# Nanobody variants against L-rhamnose mutarotase

The target was L-rhamnose mutarotase from an unclassified Microbacterium.

Target sequence: MSTVVEGYRTRLRHGAAERYARTHARIPEHLHAALTRCGLVRWRIWVDGETVFHVIETRDGRERMVERMSALPQVDPAWDAAIAALVDDDPDGSAPLPLVWDSILG

Starting nanobody, numbered sequentially along the chain: QVQLQESGGGLVQPGGSLRLSCAASGSIFRRNSMGWYRQAPGKQRELVAAISIGGSTKYADSVKGRFTISRDNAKNTVYLQMNSLKPEDTAVYYCTADWKSLPTGYWGQGTQVTVSS

Here is the predicted structure of the unmutated complex.
Amino acid sequence: MSTVVEGYRTRLRHGAAERYARTHARIPEHLHAALTRCGLVRWRIWVDGETVFHVIETRDGRERMVERMSALPQVDPAWDAAIAALVDDDPDGSAPLPLVWDSILG
Amino acid sequence: QVQLQESGGGLVQPGGSLRLSCAASGSIFRRNSMGWYRQAPGKQRELVAAISIGGSTKYADSVKGRFTISRDNAKNTVYLQMNSLKPEDTAVYYCTADWKSLPTGYWGQGTQVTVSS
């Protein structure tokens, strides 16, 4: 069974990088469990200034994971609100980054 | 499957008004900041207005005082009331939904707004 790995970029509001990193130092267990049930395999997040890079590995794609999460009762409203206060509007942040090379694919 | 359906675009004279509507599925609407972006020919896409799930609003400087975003949670619909329209407002207007805590972005197909005499 193969997984899907996708890259994304998001944007933080000015000055939000330290708080964003601290907030992710300890993600609520119930949120992590819900993401896993919905297809998450591994999610890595890098912060560079106010730019955030995500590498997301899922069973069958981030879009399918998000659909499953959307079908649940809201898992953690306080978490969603806390992150929404740190993440800026970015018209380019909604699409996956193009993969330009993979050392395994030939 | 996410669907955002815009309506209300059209041709209008300078100084006129239009109201755009965007209907979303309830599961998307309840978890997302909703917004409107626009893209004029030859220009980059720009944020016009956004409204948080709690009702806080944000506007581009070019539209402040003329445009009003609102949401009706009972109807899963977001509106953009556009008053005092100018030729520079001519663009395709896209409804958007953004969860923020998941790297997501849902976009409608767009509705054309044309302001000309």

All structures and effects on binding described here were computed, and none was measured.

## 1. T104V

In the starting nanobody, which served as the reference, T104 of CDR3 rested against V66 on a target helix. Replacing it with valine caused a large predicted loss, and the variant could not be placed reliably on the target. Valine has a methyl where threonine has a hydroxyl, so that polar group may have mattered.

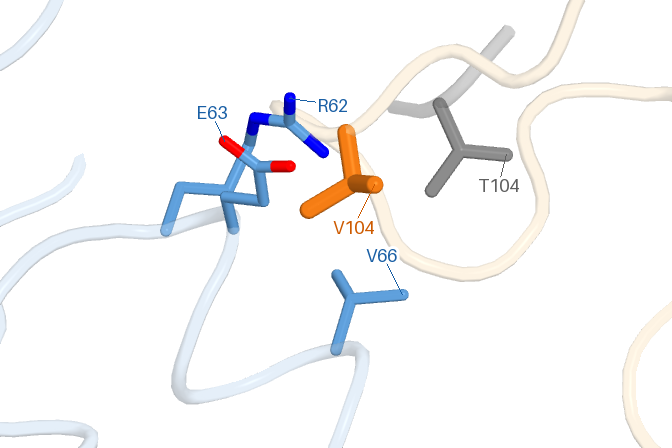
T104V overlaid on the reference pose near target R62, E63 and V66, with the old side chain gray, the new one orange and target residues blue. Each close-up shows one of several predicted models, with close polar atoms joined by dashes; the text follows the consensus of the predictions, so the two can differ.

## 2. P103V

P103, also in CDR3, lay against target Y8, W43, H54 and I56, while its backbone hydrogen-bonded to target R62. With valine here, predicted affinity decreased. The binding geometry became uncertain, perhaps because this version of the loop relied on proline's rigidity.

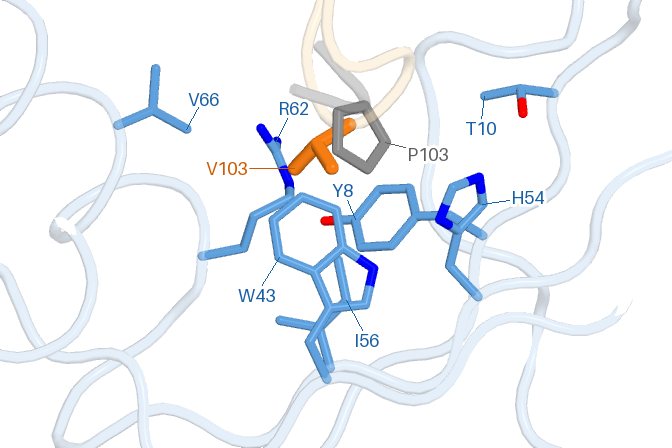
P103V overlaid on the reference pose, with target Y8, W43, H54, I56 and R62.

## 3. S101I

S101 in CDR3 hydrogen-bonded to target D80 and sat against both D80 and I83. The isoleucine variant was expected to be a much weaker binder. No dependable pose emerged, but isoleucine has no hydroxyl to offer the aspartate, and its extra bulk may have crowded the target helix.

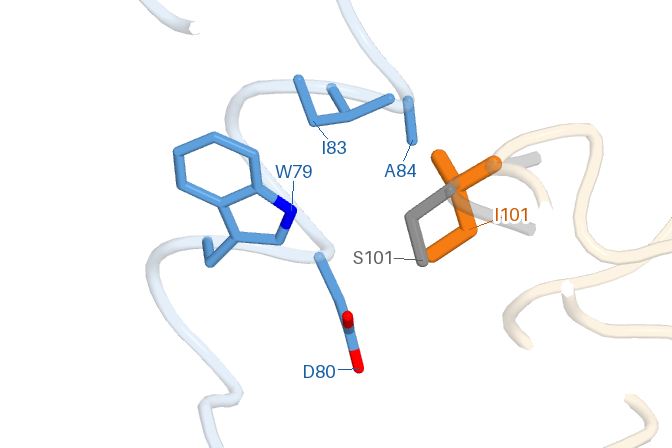
S101I beside target W79, D80, I83 and A84.

## 4. R31H

The CDR1 residue R31 formed a hydrogen bond with the backbone of target L72 and leaned on Q74 in the same loop. The predicted effect of histidine was negative. The complex was too uncertain for contacts to be assigned, although a short, rigid ring might have struggled to reach that backbone.

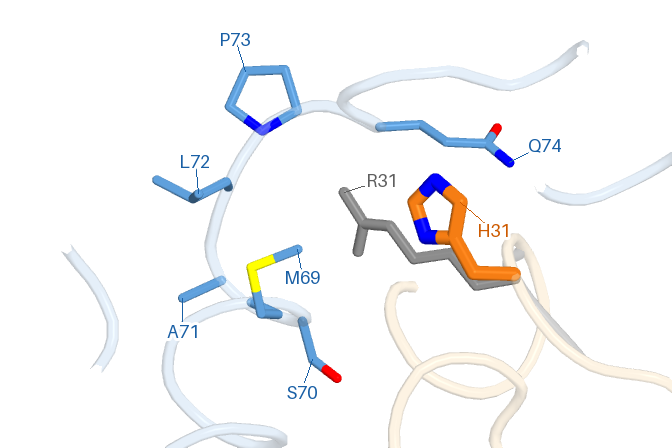
R31H overlaid on the reference pose, near target L72, P73 and Q74.

## 5. P103I

Isoleucine replaced the CDR3 proline that contacted target Y8, W43, H54, I56 and R62. This variant was predicted to bind worse and had no well-defined placement. As with valine, hydrophobic character apparently could not make up for the loss of the ring in the starting loop.

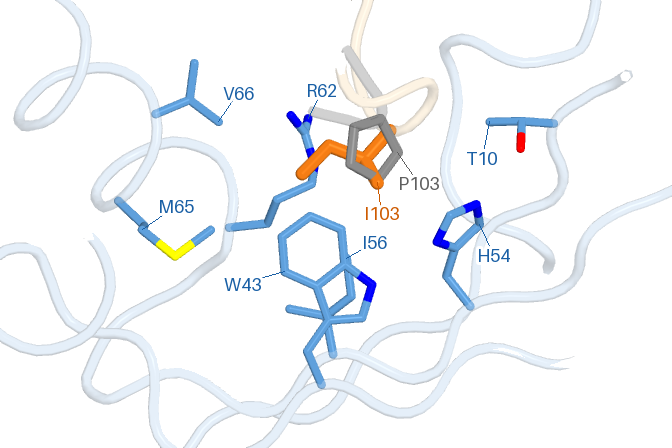
P103I overlaid on the reference pose, with target W43, H54, I56 and R62.

## 6. S101W

Tryptophan took the place of the small CDR3 serine lying against target D80 and I83. Predicted affinity decreased sharply, and the pose was unreliable. Together with S101I, this suggested that the position needed a small side chain, a hydroxyl for target D80, or both.

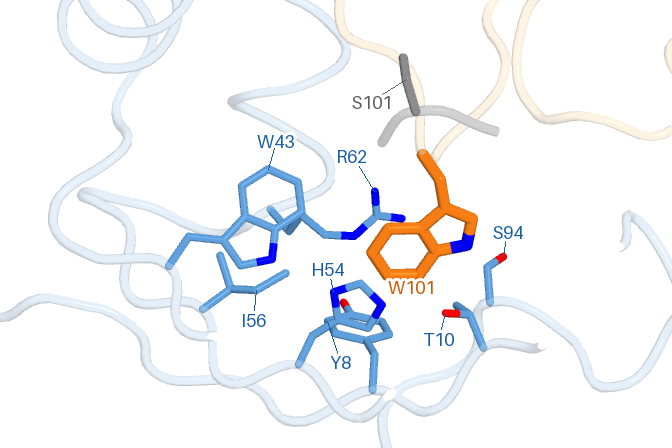
S101W with target Y8, W43, H54 and R62.

## 7. R31L

Leucine was substituted for the CDR1 arginine that reached target Q74 and the L72 backbone. A large predicted loss followed, with no trustworthy binding geometry. Leucine's side chain cannot donate a hydrogen bond, which probably suited this polar patch poorly.

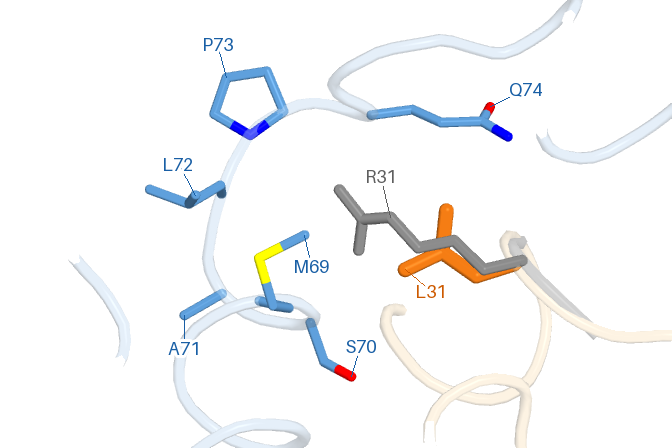
R31L overlaid on the reference pose, near target L72, P73 and Q74.

## 8. G105R

G105 in CDR3 only grazed target S94. With arginine in its place, predicted affinity increased greatly, and this variant became the reference.

R105 hydrogen-bonded to the backbone of target D90 and P91. That loop is rich in aspartates, so a long, positively charged donor was a plausible match. Elsewhere, binder Y37 gained a hydrogen bond to the target D89 backbone, and binder I28 and I53 met target S70 and D80, respectively. The gain came even though binder W99 lost contact with target V66, binder L102 with target W43, and binder P103 with target I56.

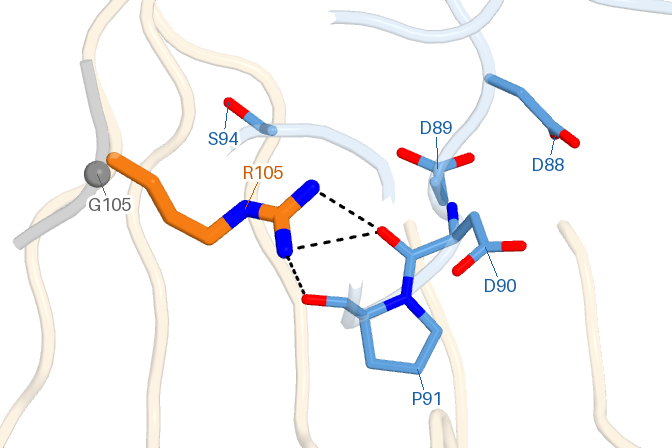
G105R beside target D88, D89, D90, P91 and S94.

## 9. S33D

S33 in CDR1 made only marginal contact with target A84. Aspartate produced a predicted gain and was carried forward, making G105R+S33D the reference. The contacts did not explain the result: D33 sat near the like charge of target D89, and binder I53 lost its contact with target D80.

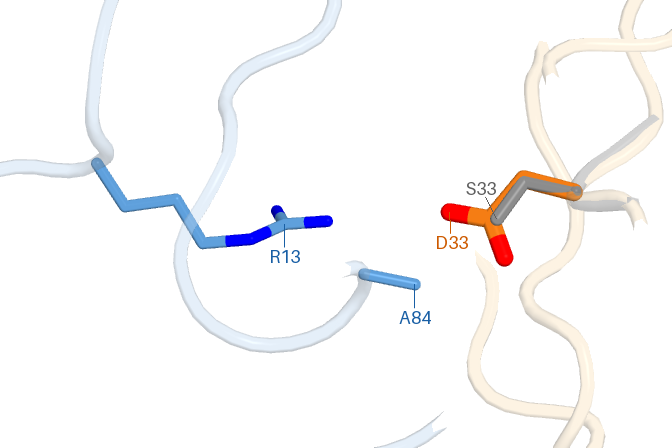
S33D with target R13 and A84.

## 10. A50Y

A50 in CDR2 just brushed target D89. The predicted effect of tyrosine was strongly negative. The ring did lie against D89, but binder L47 lost its contact with that residue, and binder K58 lost its salt bridge to target D88. Binder D98 was no longer near the like charge of D89, which evidently did not compensate. The bulky ring probably displaced the target's acidic loop.

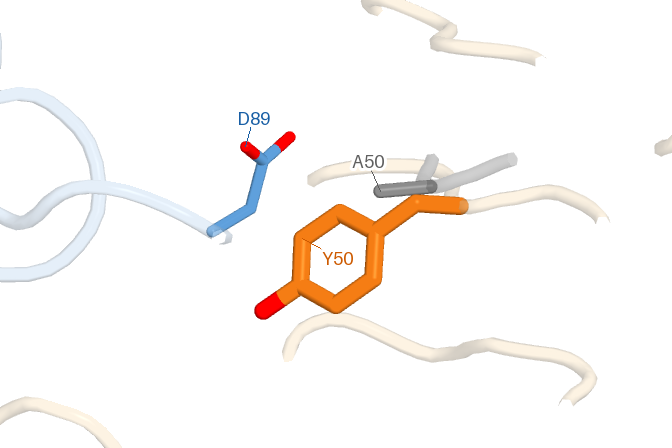
A50Y next to target D89.

## 11. R105N

Asparagine replaced the CDR3 arginine that hydrogen-bonded to the backbone of target D90 and P91. The variant was predicted to bind far worse. N105 merely rested on target S94, and the bond from binder Y37 to the target D89 backbone also disappeared. Polarity alone seemed insufficient without arginine's reach or charge.

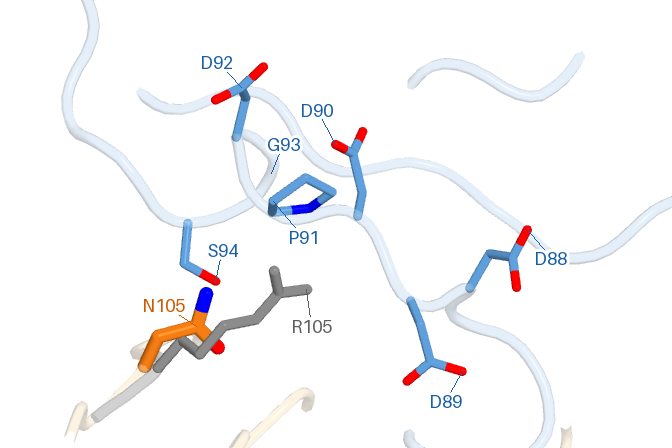
R105N along the target loop from D88 to S94.

## 12. R30W

R30 in CDR1 had no consistent contact with the target. Changing it to tryptophan decreased predicted affinity. W30 only skimmed target Q74, so the contacts offered no clear cause, although the replacement did remove a positive charge from a binder facing an acidic target.

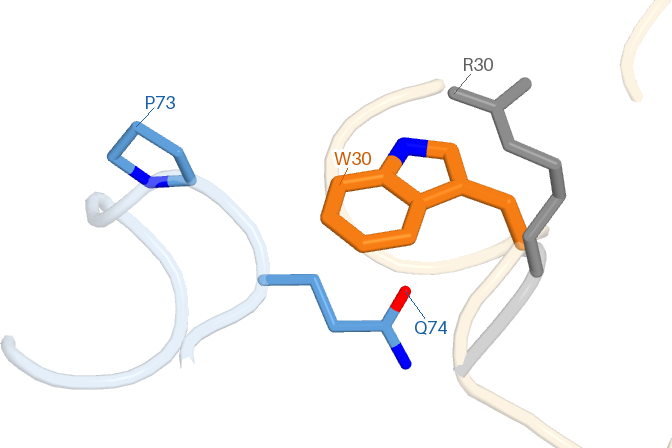
R30W near target P73 and Q74.

## 13. R31D

In the current reference, binder R31 hydrogen-bonded to the backbone of target M69 and L72 and lay against Q74. The aspartate variant was expected to be a weaker binder.

D31 touched and hydrogen-bonded to target Q74 but brought a negative charge close to target D80, a likely penalty. Binder I28 also lost target S70. New contacts from binder R30 to target L72 and Q74, and a hydrogen bond from binder T104 to target R62, did not offset these changes.

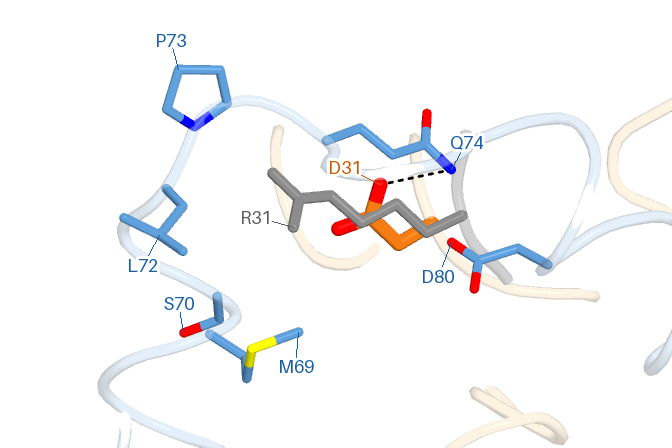
R31D with target M69, L72, Q74 and D80.

## 14. A50N

Asparagine replaced the CDR2 alanine at the edge of target D89. Predicted affinity was essentially unchanged, and the reference kept alanine. N50 lay against D89 and hydrogen-bonded to it, without the neighboring losses seen with tyrosine. A modest side chain apparently fitted, though the new bond may only have repaid the cost of displacing water.

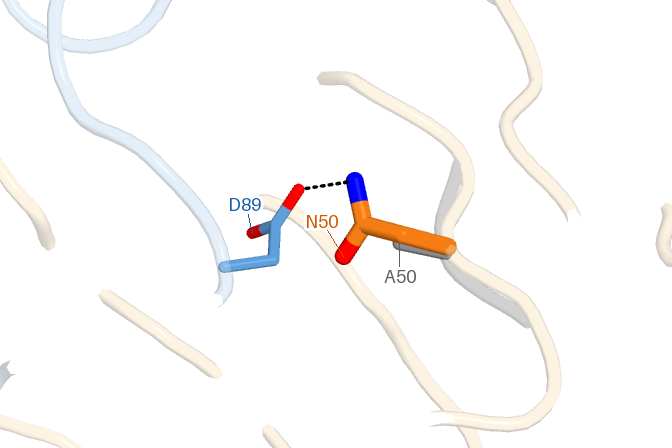
A50N next to target D89.

## 15. R31N

Binder R31, with its contacts to target M69, L72 and Q74, was changed to asparagine. The predicted effect was neutral, so arginine stayed.

N31 touched and hydrogen-bonded to target Q74, as aspartate had, but without a charge to repel target D80. Binder R105 gained contact with target S94, while binder I28 lost target S70 and binder K100 lost its bond to the target V87 backbone. A positive charge at position 31 thus seemed dispensable in this reference.

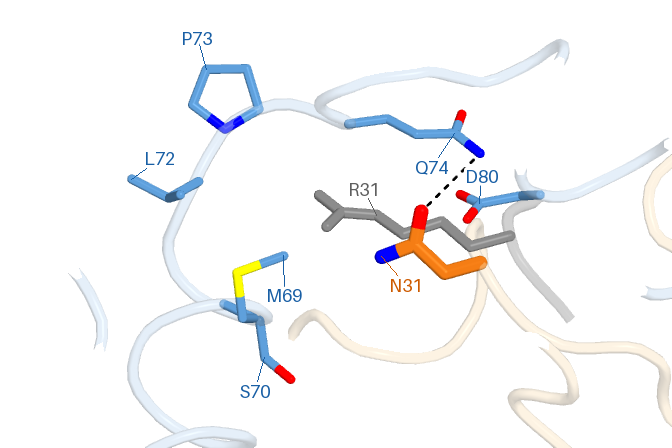
R31N with target M69, L72, Q74 and D80.

## 16. L102K

L102 in CDR3 sat against target V66. Lysine brought a steep predicted loss and left the binder's placement unresolved. Burying a charged amine against a hydrophobic surface, with target R62 nearby, was probably costly.

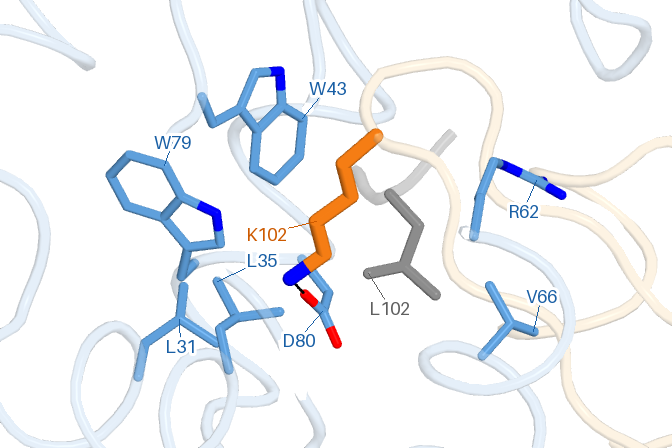
L102K among target L35, W43, R62, V66 and W79.

## 17. R105Y

Tyrosine replaced binder R105, the hydrogen-bond donor to the backbone of target D90 and P91. The variant was predicted to bind worse.

Y105 lay across target D90, P91 and S94 without arginine's hydrogen bonds. Binder Y37 lost its bond to target D89, and binder L47 lost contact with it too. Salt bridges appeared from binder D33 to target R13 and from binder K58 to target D89, and binder W107 met target P91. Even so, covering this loop seemed less useful than bonding to it with a positive side chain.

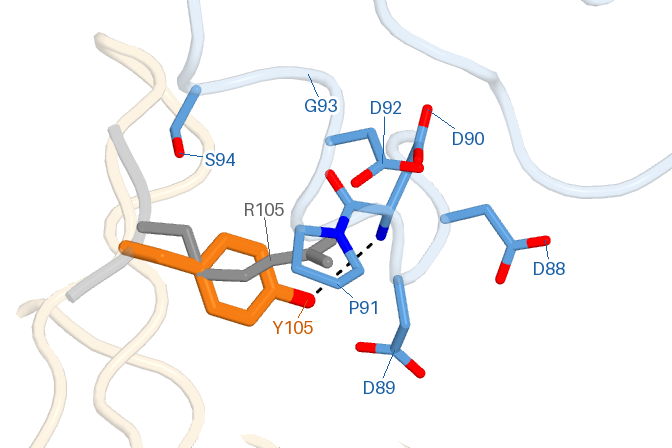
R105Y along the target loop from D88 to S94.

## 18. R31P

Proline replaced the CDR1 arginine that touched target Q74 and bonded to the M69 and L72 backbone. The outcome was a predicted loss. P31 contacted target Q74 and D80 but made no hydrogen bond, and binder I28 lost target S70. Asparagine had tolerated that same I28 loss, so the missing hydrogen bond or proline's backbone restriction was the likelier cause.

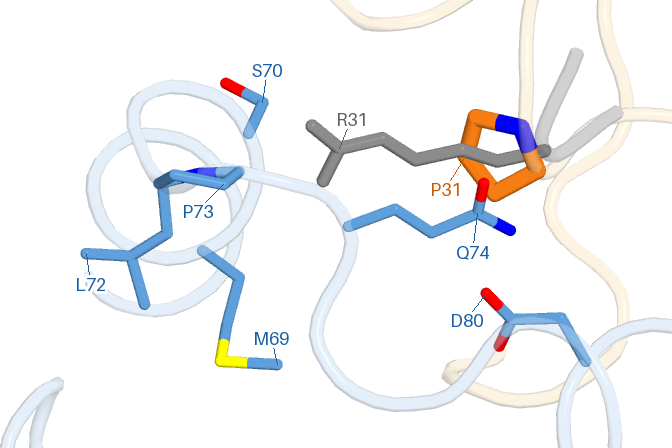
R31P with target M69, L72, Q74 and D80.

## 19. P103V

Valine was introduced at position 103 again, now in the G105R+S33D reference, where the proline contacted target T10, W43 and H54 and bonded through its backbone to target R62. Predicted affinity increased, and the replacement was kept.

V103 retained the R62 bond and lay against target Y8, W43, H54 and S94. Binder D33 formed a salt bridge with target R13, while binder I53 and W99 regained target D80 and V66, respectively. The same replacement had caused a predicted loss in the starting nanobody. Perhaps R105 now anchored CDR3 well enough to make proline unnecessary, though its influence was not separated from that of D33.

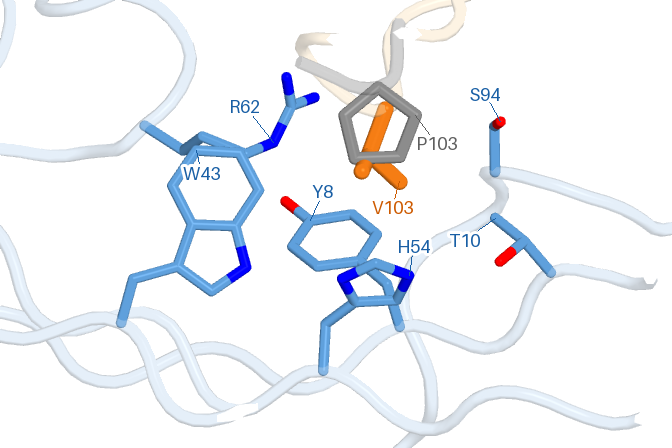
P103V with target Y8, T10, W43, H54, R62 and S94.

## The final design and what the predictions favored

The best design was S33D+P103V+G105R. It had a confidently modelled interface and was expected to be a much stronger binder than the starting nanobody.

Final sequence: QVQLQESGGGLVQPGGSLRLSCAASGSIFRRNDMGWYRQAPGKQRELVAAISIGGSTKYADSVKGRFTISRDNAKNTVYLQMNSLKPEDTAVYYCTADWKSLVTRYWGQGTQVTVSS

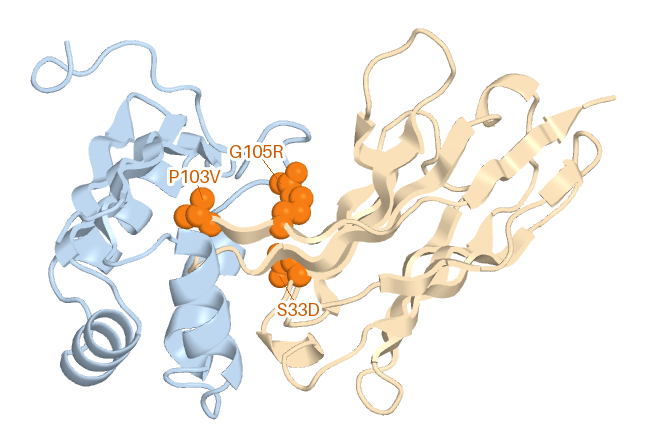
The final complex, with the target pale blue, the binder pale orange and the side chains that differ from the start as orange spheres.

The predictions favored an interface carried by CDR3, with a hydrophobic center. Binder W99 and L102 covered target V66 and M69, while L102 and V103 met target W43. Valine at 103 was preferred only once R105 and D33 were present. Around this center, the models favored small hydroxyl-bearing residues: S101 for target D80, and T104, which bonded to target R62 in the final design.

At the target's acidic loop, arginine at binder position 105 gave the largest predicted gain, and neither asparagine nor tyrosine could stand in for it. Binder K58 and K100 formed salt bridges with target D88 and D89, respectively, though neither was varied. In CDR1, the predictions favored arginine or asparagine at 31 and aspartate at 33, which ultimately paired with target R13.

The replacements to avoid, by these predictions, were bulky residues at 101, valine at 104, lysine at 102, tyrosine at 50, tryptophan at 30, and histidine, leucine, aspartate or proline at 31. Those tried only in the starting nanobody deserved the most cautious reading, since P103V showed that a predicted effect could reverse as the surrounding sequence changed.